# Designing an antibody Fv against a DUF952 protein

The target was a DUF952 domain-containing protein from the Terrabacteria group. Its site consisted mainly of strands and loops near the C-terminus, bordered by a helix and another loop, and mixed charged side chains with hydrophobic patches.

Target sequence: MAFDRSATGLMHSTFHLVPRDTWLAREAGVLPAEPYVAASLVTEGFVHCTDGLDELGPTFDRHYSSDPAAFFALTIDLDALDVPWRFDAPGSPYPHIYGPIIRSAILYCSRVDRTPDGRFAGLEPVSEHS

Starting Fv: VH: EVQLLESGPELVRLGASVKVSCKASGYTFTGYYMYWVKQSHGKSLEWIGYIYPNDDFTSYNQKFKGKATLTVDKSSSTAFMHLNSLTSEDSAVYYCARSGITETTSYPMAYWGQGTSVTVSS VL: DIVMTQAAPSVPVTPGESVSISCRSSKSLYHPLFGNMLYWFLQRPGQSPQLLIYRASNRVSGVPDRFSGSGSGTAFTLRISKVEAEDVGVYYCMQQDGDLYTFGGGTKLDVK

The predicted pose of the binder on its target:
């Protein structure tokens, strides 16, 4: 069944954290049509994701609080993927995506705002046209 | 206390350039986005762009691309807006404004400078 | 481009009364992740703008609770209960679409 998000409304979405400049270098003035290949797909065989805003902050802090790079959070529609995804542990909020992410599955791009000590302080939307 | 102190009034000629400064104090300058806003005489507000002082990342309103250039000097905690090729339409008050942050989110334009009046004369 | 409309350029009010200021957008401002991307500012005479309300209904810390925001989609209201003399000024709504921002034309609150 085709899923019309404007009419039916329900989807399973997740977050993927990516360094801003890595994401924007890929975007070079226009959003590319080709699927997004995250670095972890190459090095680990899957894309790291986090379900829920409540889990995103602690996840960012564990992995990136000392990283000086600016970060984006991509909101990904798991139901729109043309590649497999799954939770690899019971009760895990961390779905793993086993393939490149088609552009149409990337719903929103948000910047990660940080406290002065580098911890997660929230999200702010960004334009896909900047 | 967060403070944004803008430079004083500017009287400049048609075709010239001007650089408006915004000196920040009371917070970690590199940790927050800085916005610039134009208010033309007797008119509403227009967003110009923002800059992230940490790494000089900028985003501009399309209307102001080529007109405005945003920069920062981290060592003096000062943001700058450069306006080129001035016309009478550039006469306005220009504000800098800093982002705000809550425990779980952030929002734009929470703390404002006092404004810099720019007057373009023939 | 999103057009923001504040239909009333001025609203007179007597201190102690309540007033509502309207703002409409040409496109829904609802974002599934962030809610309604609508902001309210007050610019008192001779002063810079002050952010009062973010995301349609959230008061910024330190803003009195007589200010409340409501609405969704394309229609929004700032309500000021028990208006005080210090509330005089021009009220602007602003929309956020990604990192793009558009202000309304403003509504002057003329406190009598």
């Amino acid at each position: 069944m085709a899923f019309d998000r404007s009419a039916t409304g329900l989807m399973h979405s997740t977050f993927h954290l990516v360094p801003r400049d890595t994401w924007l270098a890929r975007e070079a003035g226009v959003l590319p049509a080709e699927p997004y290949v995250a670095a972890s797909l190459v090095t680990e065989g899957f894309v790291h994701c986090t379900d829920g805003l409540d889990e995103l902050g602690p996840t960012f802090d564990r992995h990136y609080s000392s990283d000086p790079a600016a970060f984006f959070a991509l909101t990904i529609d798991l139901d729109a993927l043309d590649v497999p995804w799954r939770f690899d542990a019971p009760g895990s909020p961390y779905p793993h995506i086993y393939g490149p992410i088609i552009r149409s599955a990337i719903l929103y791009c948000s910047r990660v705002d940080r406290t002065p000590d580098g911890r997660f302080a929230g999200l702010e939307p960004v334009s896909e046209h900047s | 206390e967060v403070q944004l102190l803008e430079s004083g009034p500017e009287l400049v000629r048609l075709g010239a350039s001007v650089k408006v400064s915004c000196k920040a104090s009371g917070y970690t300058f590199t940790g927050y986005y800085m916005y610039w806003v134009k208010q033309s005489h007797g008119k509403s507000l227009e967003w110009i762009g923002y800059i992230y002082p940490n790494d000089d990342f900028t985003s501009y309103n399309q209307k102001f691309k080529g007109k405005a250039t945003l920069t920062v000097d981290k060592s003096s905690s000062t943001a700058f807006m450069h306006l080129n090729s001035l016309t009478s339409e550039d006469s306005a008050v220009y504000y800098c404004a800093r982002s705000g942050i809550t425990e779980t989110t952030s929002y734009p334009m929470a703390y404002w400078g006092q404004g810099t009046s720019v007057t373009v004369s023939s | 481009d999103i057009v923001m409309t504040q239909a009333a350029p001025s609203v007179p009010v007597t201190p102690g009364e309540s007033v509502s200021i309207s703002c409409r957008s040409s496109k829904s401002l609802y974002h599934p992740l962030f809610g309604n991307m609508l902001y309210w500012f007050l610019q008192r005479p001779g002063q810079s703008p002050q952010l009062l309300i973010y995301r349609a209904s959230n008061r910024v810390s330190g803003v009195p609770d007589r200010f409340s925001g409501s609405g969704s989609g394309t229609a929004f209201t700032l309500r000021i209960s028990k208006v005080e003399a210090e509330d005089v000024g021009v009220y602007y709504c602003m929309q956020q679409d990604g990192d793009l921002y558009t202000f309304g034309g403003g509504t002057k609150l003329d406190v009598k």

Residues are numbered sequentially along each chain, not by an antibody scheme. Binder residues are labelled heavy or light, and all others belong to the target. Every structure and outcome here was computed rather than measured, so real binding may differ. Each candidate was built on the current lead, the best design up to that point.

## 1. Heavy 33, 55 and 108, light 55

Relative to the starting design, heavy Tyr33→Arg + heavy Asp55→Ser + heavy Pro108→Lys + light Arg55→Thr made the Fv a far poorer predicted binder. The candidate could not be placed reliably on the target, so its contacts were unknown.

Heavy Tyr33 had rested against target Arg111, and heavy Pro108 had grazed Glu124. Heavy Asp55 and light Arg55 had formed salt bridges with target Arg20 and Glu124, respectively. Removing those charge pairs while putting a positive charge near Arg111 was plausibly costly, but no single mutation could be blamed.

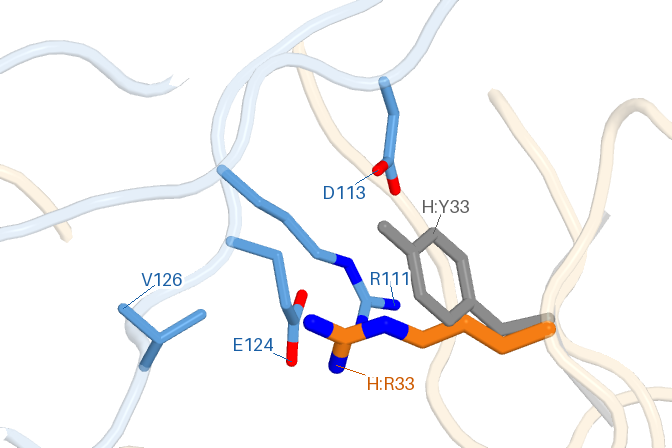
Heavy Tyr33→Arg is overlaid on the earlier pose, with the old side chain gray, the new one orange, and target Arg111, Asp113, Glu124 and Val126 blue. Here and below, any dashes link polar atoms that lie close in one sampled model; the description keeps to bonds found in a majority of the models.

## 2. Heavy 50 and 59, light 55 and 98

The heavy Tyr50→Arg + heavy Ser59→Ile + light Arg55→Gly + light Gly98→Ser candidate looked like a much worse binder than the start in the prediction, and gave no trustworthy pose.

Heavy Tyr50 had only brushed target Arg111 and Val126, light Gly98 had skimmed Pro125 through Ser127, and heavy Ser59 had lacked a stable contact. The clearest loss was again the salt bridge from light Arg55 to Glu124, although the other mutations may have contributed.

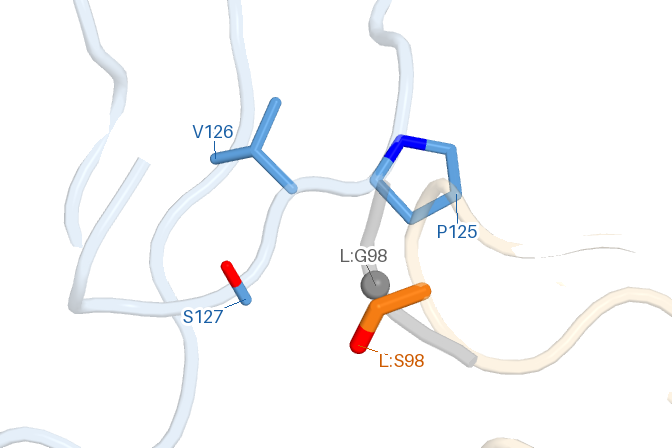
Light Gly98→Ser is shown with target Pro125, Val126 and Ser127.

## 3. Heavy 109

Heavy Met109→Phe improved predicted binding and was carried forward. Neither side chain at this CDR-H3 position touched the target consistently, so contacts did not explain the gain. The more rigid aromatic ring may have supported the loop from within the Fv.

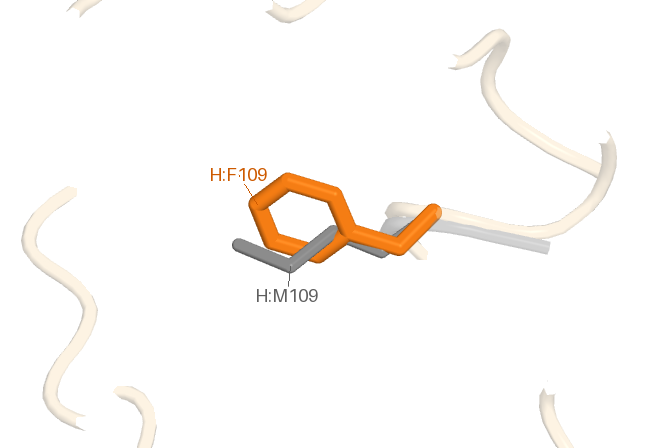
Heavy Met109→Phe is shown with no target residue near enough to draw.

## 4. Heavy 101

With heavy Ile101→Asp applied, binding was expected to be reduced, and the current lead stood. The isoleucine in CDR-H3 had packed against target Ala121, whereas the aspartate found no lasting partner. An alanine methyl group offers a carboxylate nothing in return for shedding water, which suggested that this spot suited a nonpolar side chain.

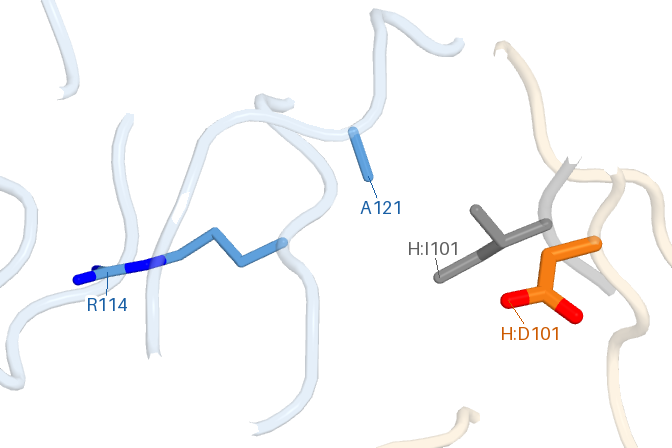
Heavy Ile101→Asp is shown with target Arg114 and Ala121.

## 5. Heavy 108, light 97

Relative to the current lead, heavy Pro108→Ser + light Asp97→Thr made the Fv a better predicted binder, and both mutations were kept.

Where the proline had only grazed target Glu124, heavy Ser108 formed a hydrogen bond with it. Light position 97 made marginal contact with Ser127 in both the lead and the candidate. A small hydroxyl donor facing a carboxylate was the more visible explanation, but neither mutation was tested alone.

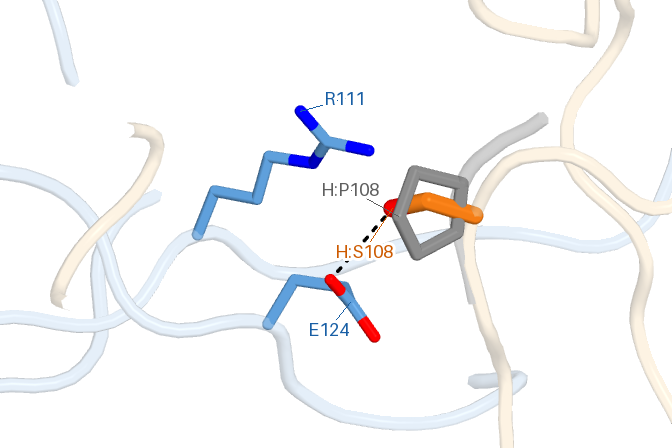
Heavy Pro108→Ser is shown with target Arg111 and Glu124.

## 6. Heavy 32

The heavy Tyr32→Met candidate was modelled as a better binder than the current lead and replaced it.

This CDR-H1 position exchanged a faint contact with target Pro116 for an equally faint one with Arg114. Elsewhere, heavy Tyr52 gained packing against Ala70. The benefit may therefore have been indirect, with the flexible methionine letting neighbouring loops settle differently.

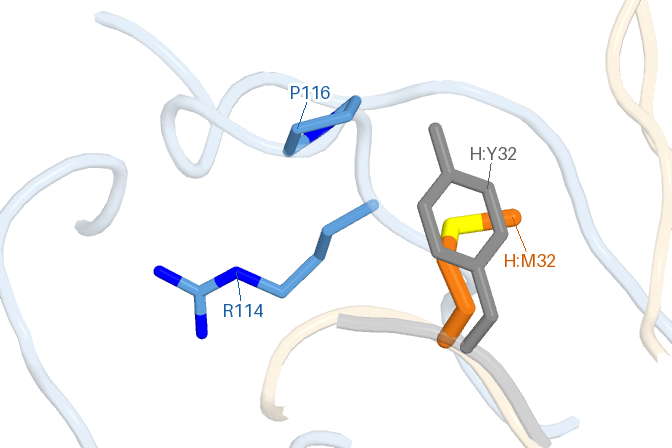
Heavy Tyr32→Met is shown with target Arg114 and Pro116.

## 7. Heavy 104

Heavy Thr104→Ser had essentially no effect on predicted binding, and the current lead was unchanged. Both residues at this CDR-H3 position only just reached target Ala121. Serine retained the hydroxyl, and the missing methyl group apparently mattered little.

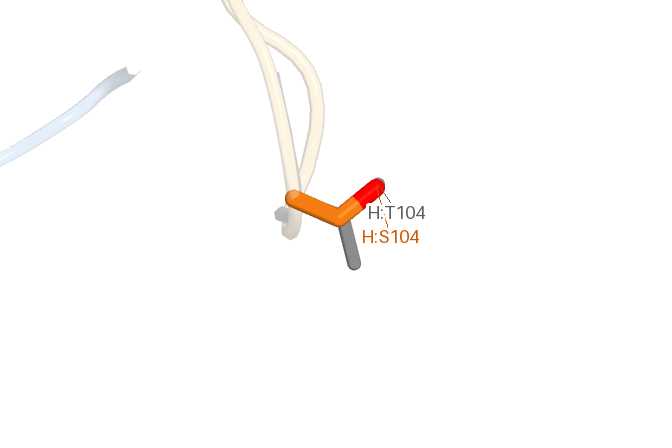
Heavy Thr104→Ser is shown with no target residue within drawing range.

## 8. Light 100

With light Leu100→Glu applied, computed binding was roughly maintained, and the mutation was not adopted. Leucine and glutamate alike made only glancing contact with target Ser127. This CDR-L3 position probably had enough access to solvent to tolerate a charge, and unlike heavy Ile101 it had little target packing to lose.

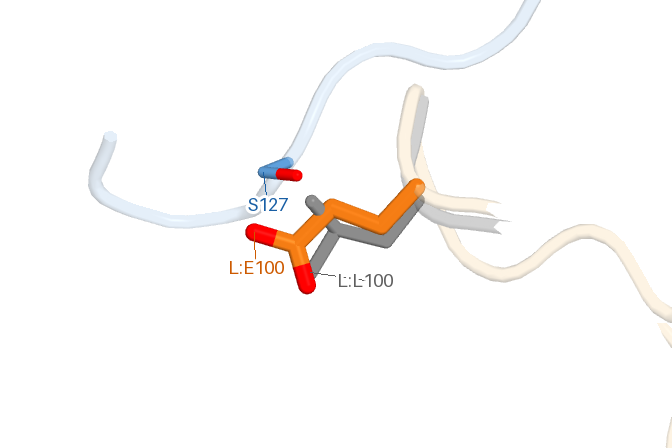
Light Leu100→Glu is shown with target Ser127.

## 9. Light 101

Relative to the current lead, light Tyr101→Phe gave a roughly equivalent predicted binder and was not kept. The tyrosine had lightly touched target Glu124, while the phenylalanine made no persistent contact. The hydroxyl thus seemed to contribute little, despite lying near a carboxylate.

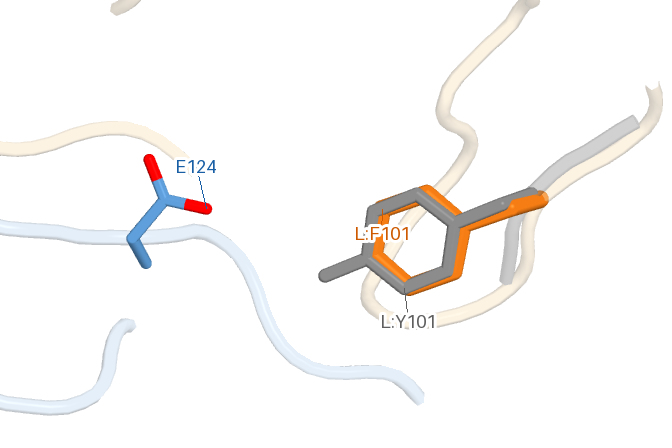
Light Tyr101→Phe is shown with target Glu124.

## 10. Heavy 33, light 34

The heavy Tyr33→Arg + light Phe34→Tyr candidate looked like a far worse binder than the current lead when modelled, and was discarded.

Heavy Arg33 gave up the tyrosine's packing against target Arg111. It instead lay against Glu124, forming a salt bridge there and a hydrogen bond to the Pro125 backbone. Light Tyr34 preserved the packing against Leu123, Glu124 and Pro125 and added a hydrogen bond to Ser110.

The surrounding contacts also shifted. Heavy Gly31 gained a backbone hydrogen bond with Arg114, heavy Met32 met Asp113, and heavy Tyr52 moved from Ala70 to Arg111. Heavy Tyr35 lost its hydrogen bond to Arg111, and heavy Thr28 its packing against Pro116.

New polar contacts evidently did not guarantee a better design. Heavy Tyr33→Arg had also appeared in candidate 1, suggesting that target Arg111 preferred an aromatic neighbour to another cation. The mutation was never isolated, however, and burying the new light-chain hydroxyl could also have carried a cost.

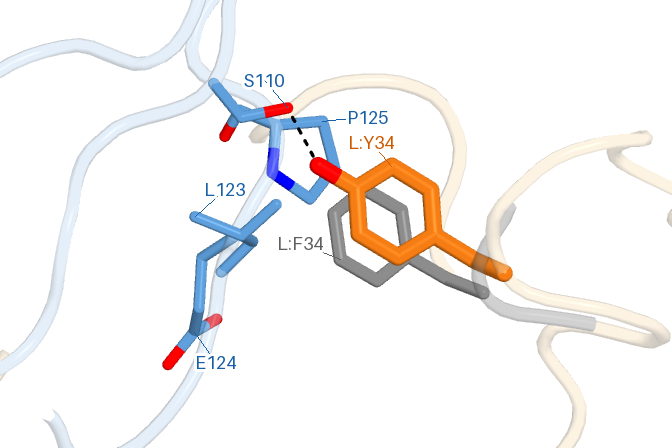
Light Phe34→Tyr is shown with target Ser110, Leu123, Glu124 and Pro125.

## 11. Light 98

Light Gly98→Ala left predicted binding about the same and was not carried forward. Glycine had skimmed target Pro125 through Ser127, whereas alanine sat against Val126 and Ser127. Neighbouring light Asp99 lost a backbone hydrogen bond to Ser127, so the gain and loss may have cancelled.

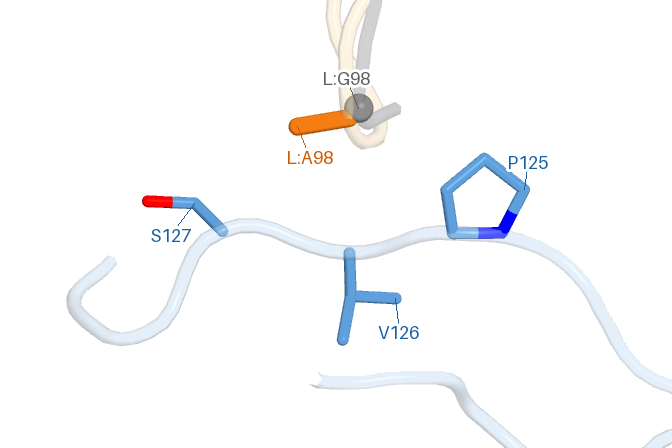
Light Gly98→Ala is shown with target Pro125, Val126 and Ser127.

## 12. Light 55

With light Arg55→Leu applied, binding was predicted to weaken, so the arginine stayed.

From CDR-L2, it had formed a salt bridge with target Glu124 and a hydrogen bond to the Leu123 backbone. The shorter, uncharged leucine made no stable contact, and light Gln96 also lost its hydrogen bond to Glu124. This single mutation supported the inference that losing the arginine had contributed to the outcomes of candidates 1 and 2.

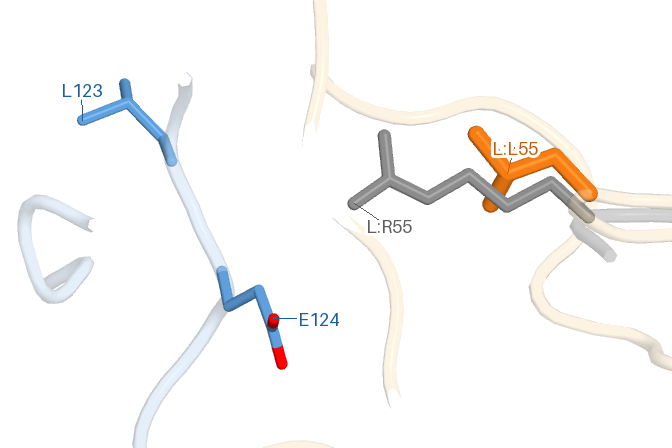
Light Arg55→Leu is shown with target Leu123 and Glu124.

## 13. Light 31, 34, 39 and 101

Relative to the current lead, light His31→Gly + light Phe34→Leu + light Tyr39→Ile + light Tyr101→Leu made the Fv a much poorer predicted binder. No dependable pose emerged, and the set was dropped.

Light His31 had leaned on target Tyr108, and light Phe34 had covered Leu123 through Pro125. Both tyrosines had been at the fringe of Glu124. Replacing all these rings with smaller side chains probably removed a broad packing surface and may have reshaped the loops, though individual effects could not be separated.

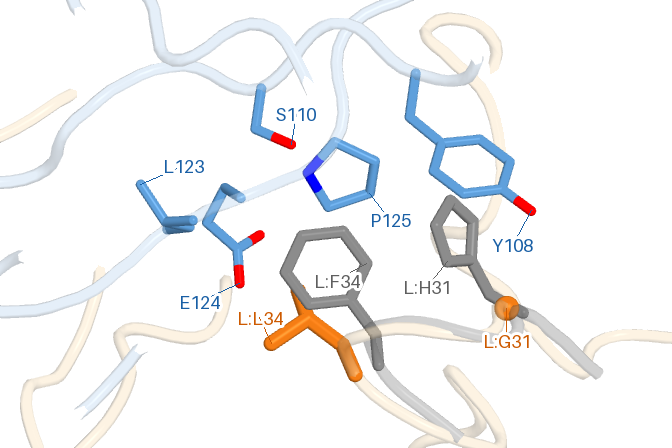
Light Phe34→Leu and light His31→Gly are overlaid on the earlier pose with target Tyr108, Ser110, Leu123, Glu124 and Pro125.

## 14. Heavy 28, 31 and 104, light 32

The heavy Thr28→Ala + heavy Gly31→Leu + heavy Thr104→Ser + light Pro32→Glu candidate looked like a better binder in the prediction and became the current lead.

Heavy Leu31 packed against target Pro68, where glycine had merely brushed Arg114. Heavy Ala28 retained the contact with Pro116, while heavy Tyr27 gained packing against Pro116 and heavy Met32 against Thr115 and Pro116. Light Glu32 stayed against Tyr108 and added a hydrogen bond to it. Heavy Ser104 still scarcely reached Ala121, and that mutation had been neutral alone.

Broader nonpolar contact between CDR-H1 and the target's prolines, together with the new hydrogen bond, plausibly explained the gain, but the credit belonged to the set.

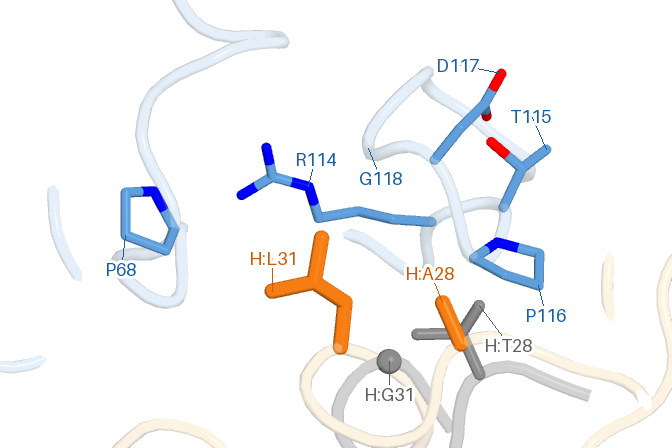
Heavy Gly31→Leu and heavy Thr28→Ala are shown with target Pro68 and Arg114 through Gly118.

## The final design

Candidate 14 was the best overall, predicted to bind far better than the start and modelled with a confident interface. It combined the mutations of candidates 3, 5, 6 and 14.

Final Fv: VH: EVQLLESGPELVRLGASVKVSCKASGYAFTLMYMYWVKQSHGKSLEWIGYIYPNDDFTSYNQKFKGKATLTVDKSSSTAFMHLNSLTSEDSAVYYCARSGITESTSYSFAYWGQGTSVTVSS VL: DIVMTQAAPSVPVTPGESVSISCRSSKSLYHELFGNMLYWFLQRPGQSPQLLIYRASNRVSGVPDRFSGSGSGTAFTLRISKVEAEDVGVYYCMQQTGDLYTFGGGTKLDVK

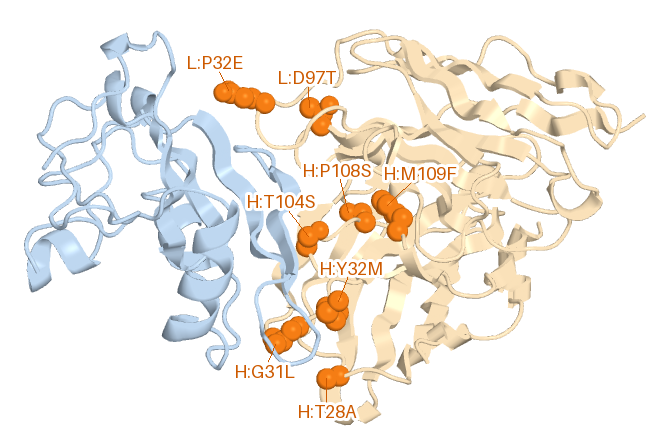
The final complex is shown with the target pale blue, the binder pale orange, and side chains that differ from the start as orange spheres.

## What this target wanted from a binder

The predictions favored a positive charge and hydrogen-bond donors around target Glu124, supplied by light Arg55, light Gln96 and heavy Ser108. They also favored nonpolar packing, with heavy Ile101 against Ala121 and probably CDR-H1 against Pro68 and Pro116. Phenylalanine was preferred at heavy 109 despite lacking steady target contact.

Rings appeared to suit heavy 33 against Arg111, light 31 against Tyr108, and light 34 over Leu123 through Pro125, although that evidence came from combined mutations. The final interface also included heavy Asp55 and heavy Phe57 at Arg20, heavy Ser106 at Asp113, and light Asp99 at Ser127, none tested individually.

Heavy 104 and light 98, 100 and 101 tolerated the single substitutions tried, without clear benefit. The predictions argued against removing light Arg55 or placing aspartate at heavy 101 and, less certainly, against arginine at heavy 33 or stripping several light-chain rings at once.